The starting design was a 113-residue nanobody modelled against a mostly helical surface of the flagellar secretion chaperone FliS from an unclassified Candidatus Tectomicrobia bacterium. No experiment stands behind the structures or binding outcomes described here; all are predictions.

Target sequence: MNARNSYAAYRDVGVKTASPVQLVVLLYEGAVKHIRKGEALLQGEDTFHEAAEHLLKAMGIITELAGVLKPHASPELARNLSGIYQYVLGLISKSLRERDPEALPEAAGIMESLGAAWREISQGAA

Starting nanobody: DVQLQASGGGSVQAGGSLRLSCVASQNISDFVFVGWYRQVPGSQRERVALISDDKTYYAGSVEGRFTISRDNAKNSIYLQMNNLKPEDSAVYYCRALSFKTYWGQGTQVTVSS

This is the structural model for those sequences.
Amino acid sequence: MNARNSYAAYRDVGVKTASPVQLVVLLYEGAVKHIRKGEALLQGEDTFHEAAEHLLKAMGIITELAGVLKPHASPELARNLSGIYQYVLGLISKSLRERDPEALPEAAGIMESLGAAWREISQGAA
Amino acid sequence: DVQLQASGGGSVQAGGSLRLSCVASQNISDFVFVGWYRQVPGSQRERVALISDDKTYYAGSVEGRFTISRDNAKNSIYLQMNNLKPEDSAVYYCRALSFKTYWGQGTQVTVSS
């Protein structure tokens, strides 16, 4: 079962009861969680397979974020977000190819900063 | 690297108004979020107002009194603050977020009773 299928089950629960912004927040949180788990596992011995499962799940979530946001974003916002997501996907892919967690704190940090901003507007928008 | 220059703070009596400005060193339409935060000593920075795309978002405590706006031609973000209250006293920071978070240096707002 790939990260896309696990993500779809998670999304189904959230989408049925959540606003679009709430879904976006959940996706960002999931991506950060999996990036950080993958980072920790890459620092361990003999845990690369487990790390890769988490990192692939994170990449799937980031890909799904683009799909969730694009119908509601202006062309300019969509371009900005696409550039950011491609950069983060590149950092995760590099980490997988090299079995090296060095790029993962940056990947998680970018996603966490964006997710936090979305969370702030979901909680304070009146 | 992005530079944000905040200005327009000062001292004002309760009920008064101030207008904050933040000038960015690059096109502000390149960011996913731009806006204003504030911080009282000993507390975390809190969101005051944000713009993403064409939509604006406000903290409940300032809604109806504060208005965020932007001028892309001048690479500037503004916060019009009306009917100021002593609890609005804080250092106000502009923020721009894309690949990184960029903060302005802050500008002090002090509202007297």
């Amino acid at each position: 079962m790939n990260a896309r299928n696990s993500y779809a089950a998670y999304r189904d629960v959230g989408v049925k009861t959540a606003s679009p912004v709430q879904l976006v927040v959940l996706l960002y949180e999931g991506a950060v969680k999996h990036i950080r788990k993958g980072e920790a596992l890459l620092q361990g011995e003999d845990t690369f397979h487990e790390a890769a499962e988490h990192l692939l799940k994170a990449m799937g979530i980031i890909t799904e974020l683009a799909g969730v946001l694009k119908p509601h974003a202006s062309p300019e916002l969509a371009r900005n977000l696409s550039g950011i997501y491609q950069y983060v996907l590149g950092l995760i892919s590099k980490s997988l190819r090299e079995r090296d967690p060095e790029a993962l704190p940056e990947a998680a940090g970018i996603m966490e900063s964006l997710g936090a901003a979305w969370r702030e507007i979901s909680q304070g928008a009146a | 690297d992005v530079q944000l220059q905040a200005s327009g703070g000062g001292s004002v009596q309760a009920g008064g108004s101030l207008r904050l400005s933040c000038v960015a060193s690059q096109n502000i339409s390149d960011f996913v979020f731009v806006g204003w935060y504030r911080q009282v000593p000993g507390s975390q920075r809190e969101r005051v107002a944000l713009i993403s795309d064409d939509k604006t978002y406000y903290a409940g405590s300032v809604e109806g009194r504060f208005t965020i706006s932007r001028d892309n031609a001048k690479n500037s973000i503004y916060l019009q603050m009306n009917n100021l209250k002593p609890e609005d006293s804080a250092v106000y920071y502009c923020r721009a977020l894309s690949f990184k978070t960029y903060w302005g240096q802050g500008t002090q707002v002090t509202v007297s009773s």

Residues are numbered sequentially along each chain, not by an antibody convention. In the nanobody's CDR1, Ser29 and Asp30 made polar contacts with target Glu76, Arg79 and Asn80, while Val32 and Phe33 covered a hydrophobic patch that included target Leu81, Trp118 and Ile121. Leu50 and Tyr57 of CDR2 also leaned on that isoleucine. Framework Tyr37 and Arg95 of CDR3 met target Glu120, and farther along CDR3, Leu97 lay against target Ser113 and Leu114 and Phe99 reached target Tyr87. This design was the first reference against which mutations were judged.

Round 1 tested Phe31→Tyr in CDR1, where the phenylalanine only grazed target Asn80. The mutation rendered the binder less potent in the prediction, and the variant could not be placed on the target with confidence. The added hydroxyl may have unsettled the loop in this sequence background, but so slight a contact did not explain the loss.

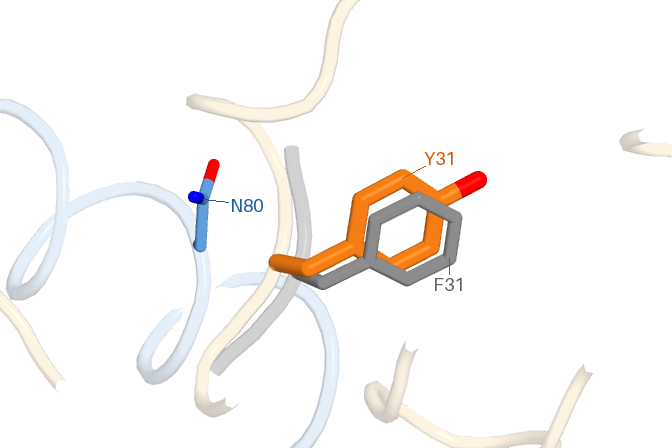
Phe31→Tyr beside target Asn80, with the old side chain in gray, the new one in orange and the target in blue. These views use one predicted model apiece and draw its polar contacts as dashes; the text counts only contacts that most of the models share.

Round 2 paired Ser29→Lys with Val32→Leu in CDR1. The serine had hydrogen-bonded to target Glu76 and, through the backbone, to Asn80; the valine had sat among target Leu77, Leu81 and Leu114. With both introduced, what we saw was far looser predicted binding, and no reliable pose emerged. Leucine might have crowded the valine's site, though the lysine could equally have been responsible.

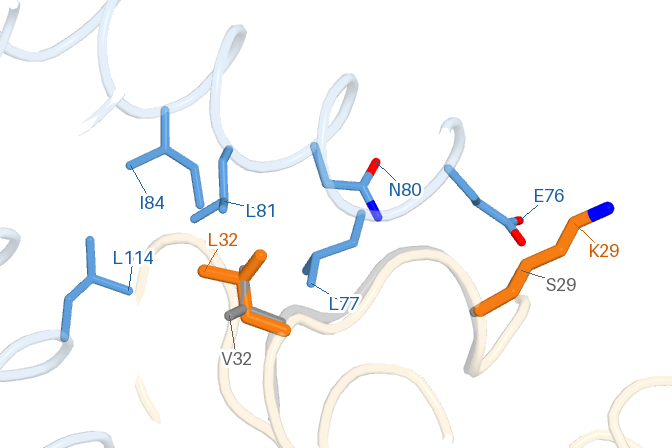
Val32→Leu and Ser29→Lys with target Glu76, Leu77, Asn80, Leu81 and Leu114.

Round 3 made Arg95→Ser at the base of CDR3, where the arginine formed a salt bridge with target Glu120. Once it was made, the computed interaction was greatly strengthened, and the variant became the reference. Ser95 had no lasting contact with the target, but the interface adjusted elsewhere. Binder Phe31 gained a backbone hydrogen bond to target Asn80, and framework Arg70 formed a salt bridge with target Glu76. Binder Asp53 came near the like charge of that glutamate and lost both its packing against target Leu77 and its bond to the backbone of target Ser74. The bulky arginine had perhaps hindered the seating of the nanobody by more than its salt bridge was worth.

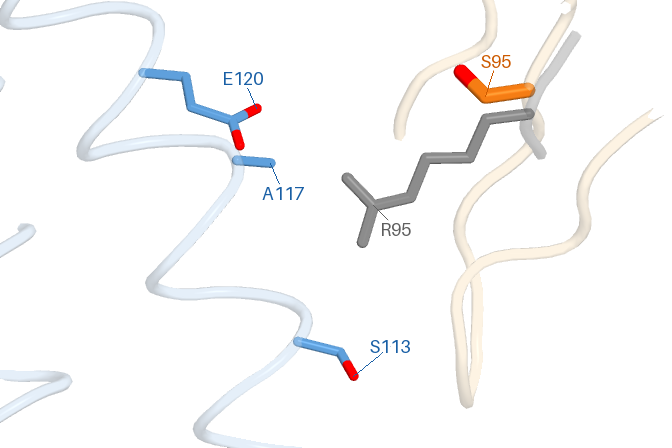
Arg95→Ser with target Ser113, Ala117 and Glu120.

Round 4 tried Phe31→Arg, at a position now bonded through its backbone to target Asn80. The sequence containing it was predicted to bind far more loosely than the Ser95 reference, and its placement was uncertain. Arginine can make the same backbone bond, so the loss suggested a role for the side chain, possibly in shaping CDR1.

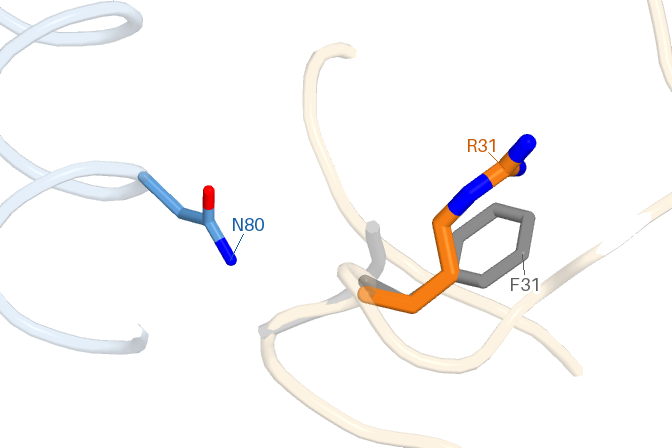
Phe31→Arg next to target Asn80.

Round 5 introduced Tyr57→Pro in CDR2, where the tyrosine rested on target Ile121. This rendered the binder far less potent in the model, with no dependable pose. Proline offers no aromatic surface, restricts the backbone and lacks an amide hydrogen, so both packing and local structure may have suffered.

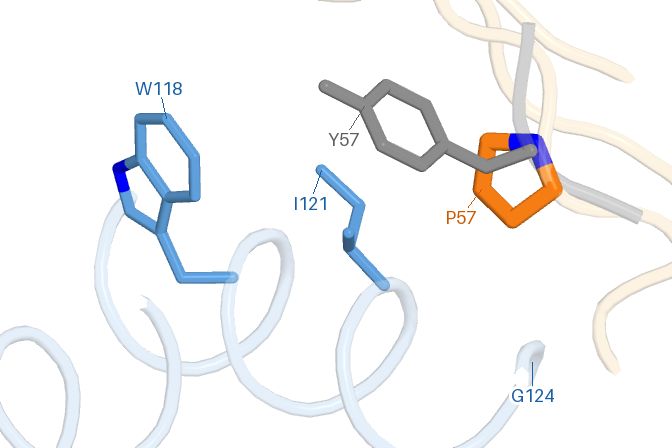
Tyr57→Pro with target Trp118, Ile121 and Gly124.

Round 6 combined Phe31→Asp and Phe33→Leu. Binder Phe31 held the backbone bond to target Asn80, and Phe33 covered target Ala117, Trp118 and Ile121. On introducing the pair, we saw looser computed binding and a different pose. Asp31 formed salt bridges with target Lys37 and Lys57 and met target His34 through packing and a backbone hydrogen bond, while Leu33 touched target Leu26. Removing both rings probably weakened the hold on the original site, although their separate effects were unknown.

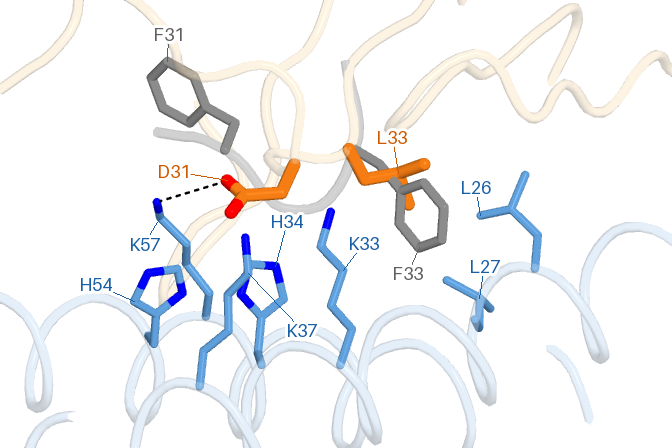
Phe31→Asp and Phe33→Leu with target Leu26, His34, Lys37 and Lys57, the earlier binder laid onto the variant's pose.

Round 7 made Val32→Glu and Asp53→Asn. The valine lay on the target's leucine patch, and the CDR2 aspartate hydrogen-bonded to target Ser74 while sitting close to target Glu76. Once both were made, the predicted interaction was severely undermined, leaving no trustworthy complex to inspect. Asparagine should have eased the charge repulsion, so a carboxylate among leucines seemed the likelier cause, though neither mutation was tested alone.

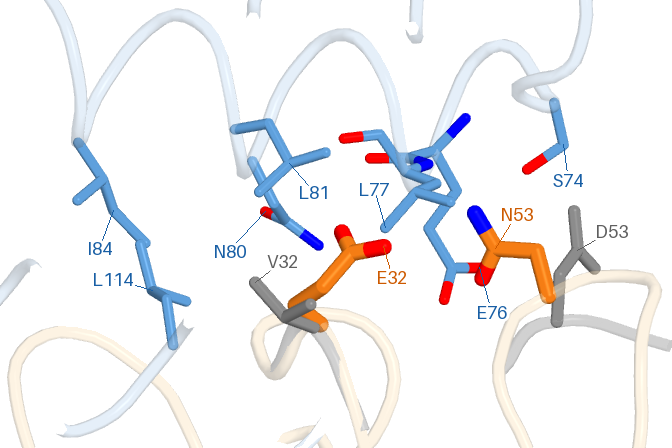
Val32→Glu and Asp53→Asn laid onto the reference pose, with target Ser74, Glu76, Leu77, Leu81 and Leu114.

Round 8 joined Ser29→Lys to Thr101→Leu. The serine touched target Glu76 and kept its backbone bond to Asn80, whereas the CDR3 threonine had no consistent partner. The sequence containing them bound far more loosely in the prediction and found no convincing pose. Lys29 was shared with round 2 and so came under suspicion, despite the nearby target glutamate, but both times it had a companion mutation.

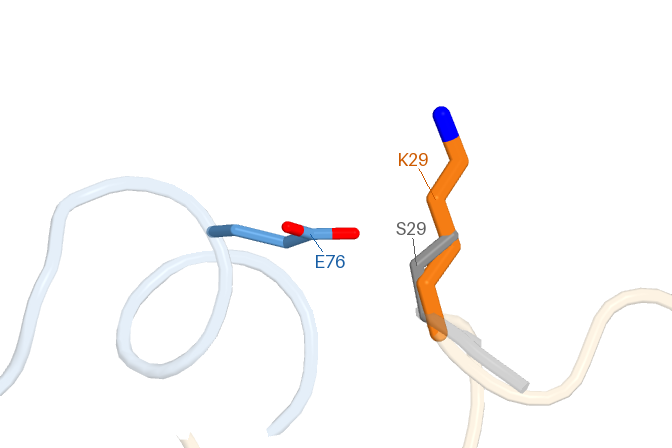
Ser29→Lys beside target Glu76.

Round 9 tested Phe31→Met with Leu50→Tyr, replacing residues that contacted target Asn80 and Ile121, respectively. Together they rendered the binder far less potent in the computation, and no clear binding mode remained. Tyrosine may have been too large for the space beside target Ile121, or methionine may have supported CDR1 less well than a ring.

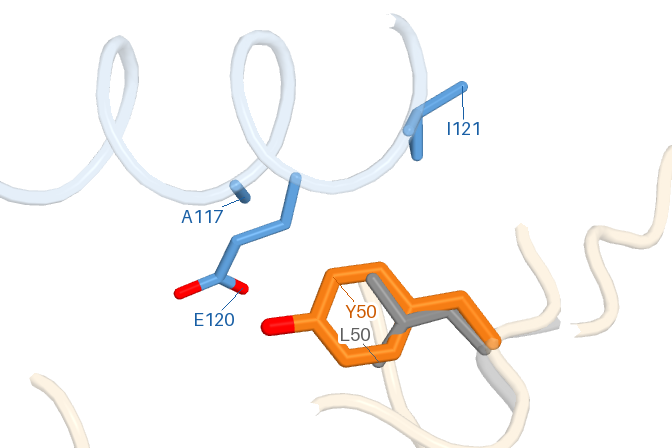
Leu50→Tyr laid onto the reference pose, with target Ala117, Glu120 and Ile121.

Round 10 made Phe99→Ser in CDR3, where the ring lay against target Ile84, Tyr87 and Ile110. With serine introduced, we saw looser predicted binding. Of those partners Ser99 kept only Ile110, while binder Asp53 gained a backbone hydrogen bond to target Glu76. The short polar side chain probably left too much of this nonpolar patch uncovered.

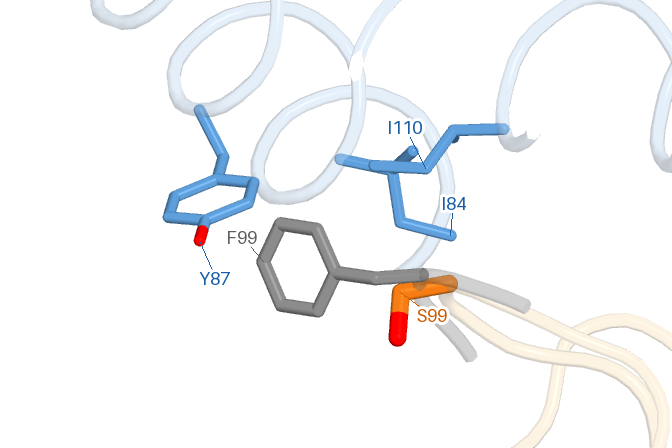
Phe99→Ser with target Ile84, Tyr87 and Ile110.

Round 11 paired Ser29→Gly with Ser98→Asp. The first serine contacted target Glu76 and Asn80, and the second, in CDR3, just brushed target Ile84 and Leu114. Once they were replaced, the modelled interaction was badly undermined and the pose became unreliable. Extra flexibility in CDR1 and a charge beside hydrophobic residues were both plausible causes.

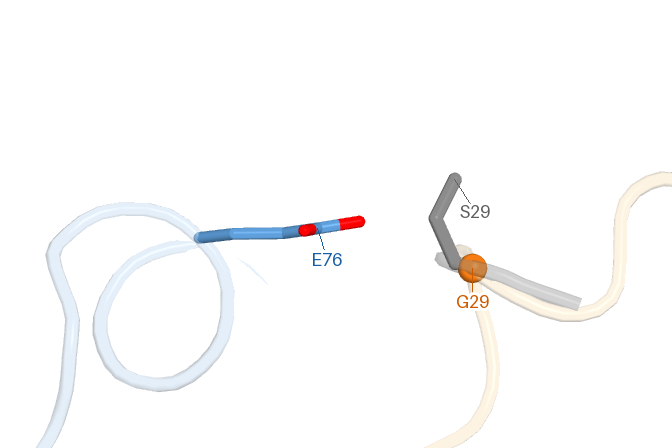
Ser29→Gly near target Glu76.

Round 12 tried Phe31→Leu, again at the residue whose backbone bonded to target Asn80. The sequence containing leucine was predicted to bind far more loosely and could not be positioned reliably. Hydrophobicity alone was apparently insufficient here, which pointed toward a need for the flat aromatic shape.

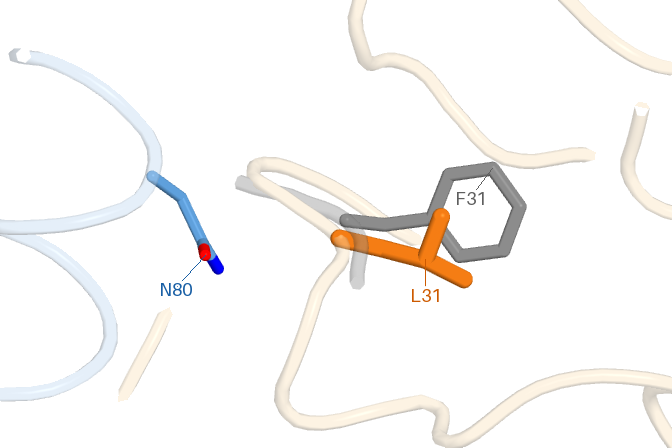
Phe31→Leu beside target Asn80.

Round 13 combined Ser29→His and Tyr58→Asn. The serine sat against target Glu76 with a backbone bond to Asn80, and the CDR2 tyrosine hardly reached target Gly124. The pair rendered the binder more potent in the prediction, and both joined Ser95 in the reference. His29 kept the serine's contacts and added a backbone hydrogen bond to target Arg79. Asn58 had no persistent contact, while framework Arg47 now rested on target Ile121. A better-seated CDR1 may have helped, but the gain could not be assigned to either mutation.

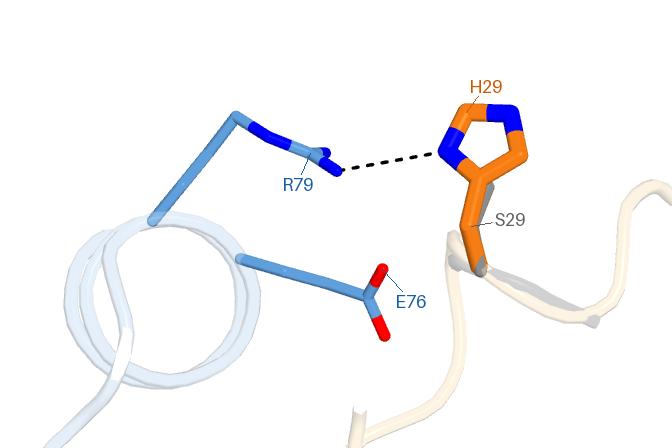
Ser29→His with target Glu76 and Arg79.

Round 14 made Phe99→Lys, replacing the ring that covered target Ile84, Tyr87 and Ile110. On introducing it, we saw tighter computed binding, and this variant became the reference. Lys99 still lay against target Tyr87 and Ile110. In CDR2, Asp53 exchanged its hydrogen bond to target Ser74 for bonds to the backbone of target Glu76 and Leu77, and binder Lys55 took up Ser74. Lysine's long hydrocarbon stem probably supplied packing that serine could not, and the rearranged CDR2 bonds may have contributed.

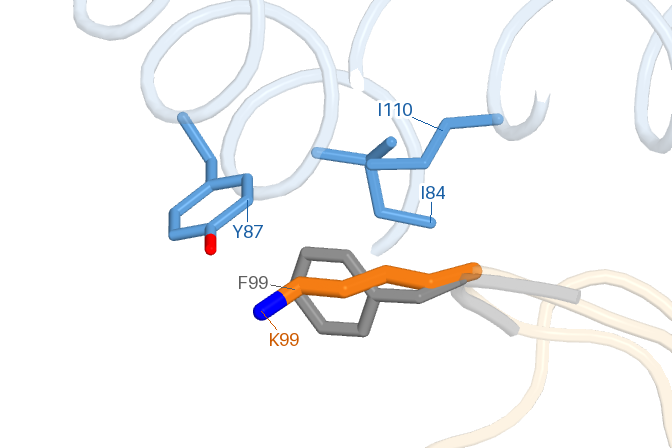
Phe99→Lys with target Ile84, Tyr87 and Ile110.

Round 15 tested Lys55→Arg at the residue newly hydrogen-bonded to target Ser74. Once it was made, the predicted interaction was preserved at about the level of the reference, which kept its lysine. Arg55 bonded to the same serine, apparently one long basic donor standing in for another.

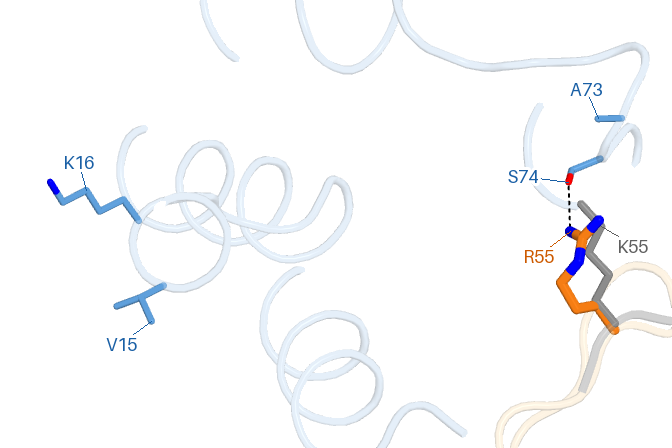
Lys55→Arg with target Val15, Lys16, Ala73 and Ser74.

Round 16 introduced Ser52→Val in CDR2, where the serine made only glancing contact with target Leu77. The sequence containing valine bound far more loosely in the model. Val52 pressed against target Leu77 and Trp118, binder Asp53 regained a bond to target Ser74 and packing with Leu77, and binder His29 hydrogen-bonded to target Glu76. However, the backbone bonds from His29 to target Arg79 and from binder Phe31 to target Asn80 disappeared, as did binder Arg47's contact with target Ile121. The branched side chain may have acted as a wedge, gaining local contact at the expense of the wider fit.

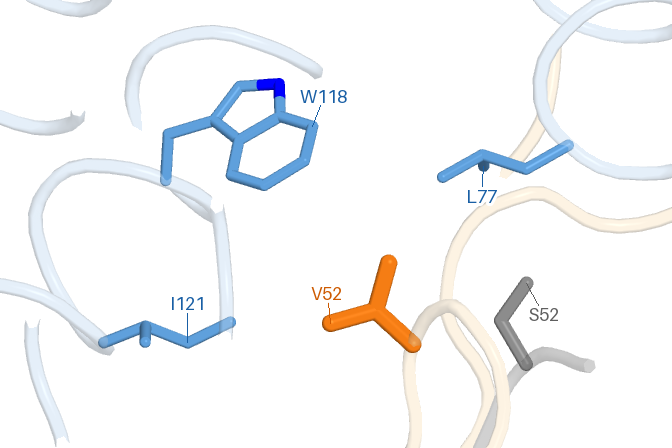
Ser52→Val with target Leu77, Trp118 and Ile121.

Round 17 made Lys55→Gln, replacing the hydrogen-bond donor to target Ser74. This left the binder's predicted potency about the same, and the reference stood. Gln55 made no stable contact, which suggested that neither the bond nor the positive charge mattered much.

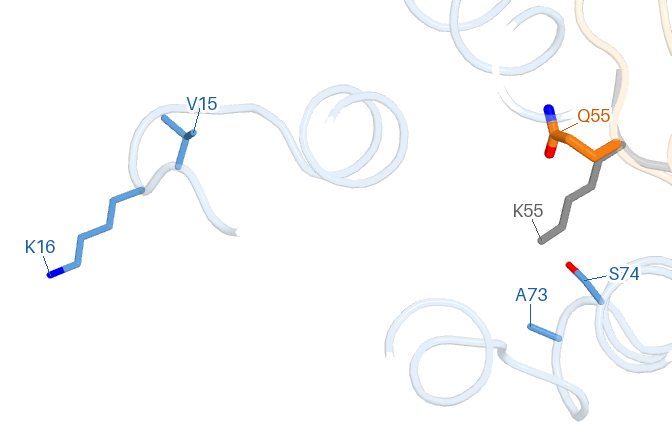
Lys55→Gln with target Val15, Lys16, Ala73 and Ser74.

Round 18 applied Phe31→Tyr to the current reference, where the phenylalanine held its backbone bond to target Asn80. With tyrosine introduced, we saw roughly steady predicted binding, and phenylalanine was retained. Tyr31 kept the bond. The same mutation had been unfavorable in round 1, so its effect appeared to depend on the background; a better-seated interface perhaps tolerated the hydroxyl as long as the ring remained.

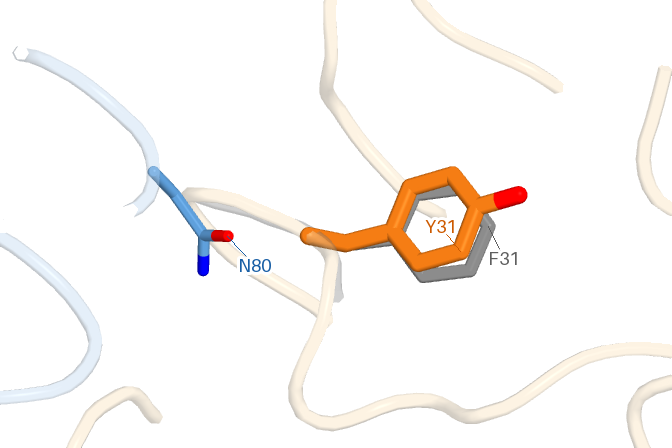
Phe31→Tyr with target Asn80.

The best design overall was the reference from round 14, carrying Ser29→His, Tyr58→Asn, Arg95→Ser and Phe99→Lys. It was predicted to bind far better than the starting nanobody, and its interface was modelled with confidence.

Final nanobody: DVQLQASGGGSVQAGGSLRLSCVASQNIHDFVFVGWYRQVPGSQRERVALISDDKTYNAGSVEGRFTISRDNAKNSIYLQMNNLKPEDSAVYYCSALSKKTYWGQGTQVTVSS

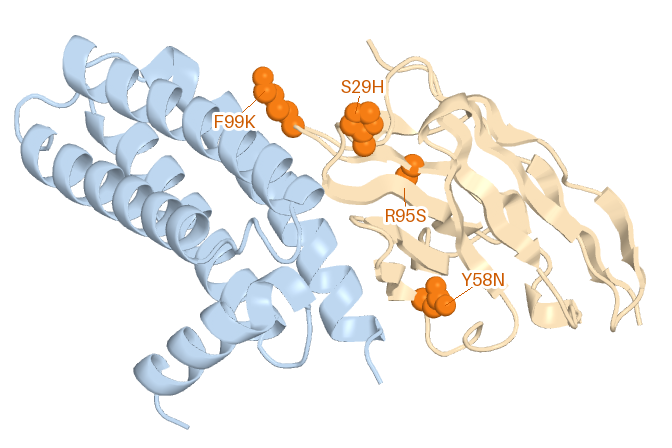
The whole final complex, with the target in pale blue, the binder in pale orange and the side chains that differ from the start as orange spheres.

Against this face of FliS, the predictions favored a hydrophobic center, with binder Val32 on target Leu81, Phe33 on target Ala117, Trp118 and Ile121, Leu50 and Tyr57 on that same isoleucine, and Leu97 on target Ser113 and Leu114. Polar contacts surrounded it: backbone bonds from binder His29 and Phe31 to the target's Arg79–Asn80 stretch, binder Asp53 and Arg70 at target Glu76, and binder Tyr37 and Arg47 at target Glu120.

On the binder, single mutations indicated a predicted preference for an aromatic ring at 31, small serines at 52 and 95, and a side chain at 99 long enough to reach target Tyr87, with lysine ahead of phenylalanine. Position 55 was tolerant, and His29 with Asn58 was favored as a pair. The predictions disfavored proline at 57, valine at 52, serine at 99 and leucine or arginine at 31. Less certainly, because the evidence came from paired mutations, they disfavored acids at 32 or 98, lysine or glycine at 29, extra bulk at 32 or 50, and loss of the ring at 33. Overall fit appeared to outweigh any one contact, since predicted binding improved greatly when position 95 gave up a salt bridge and fell sharply when position 52 gained packing.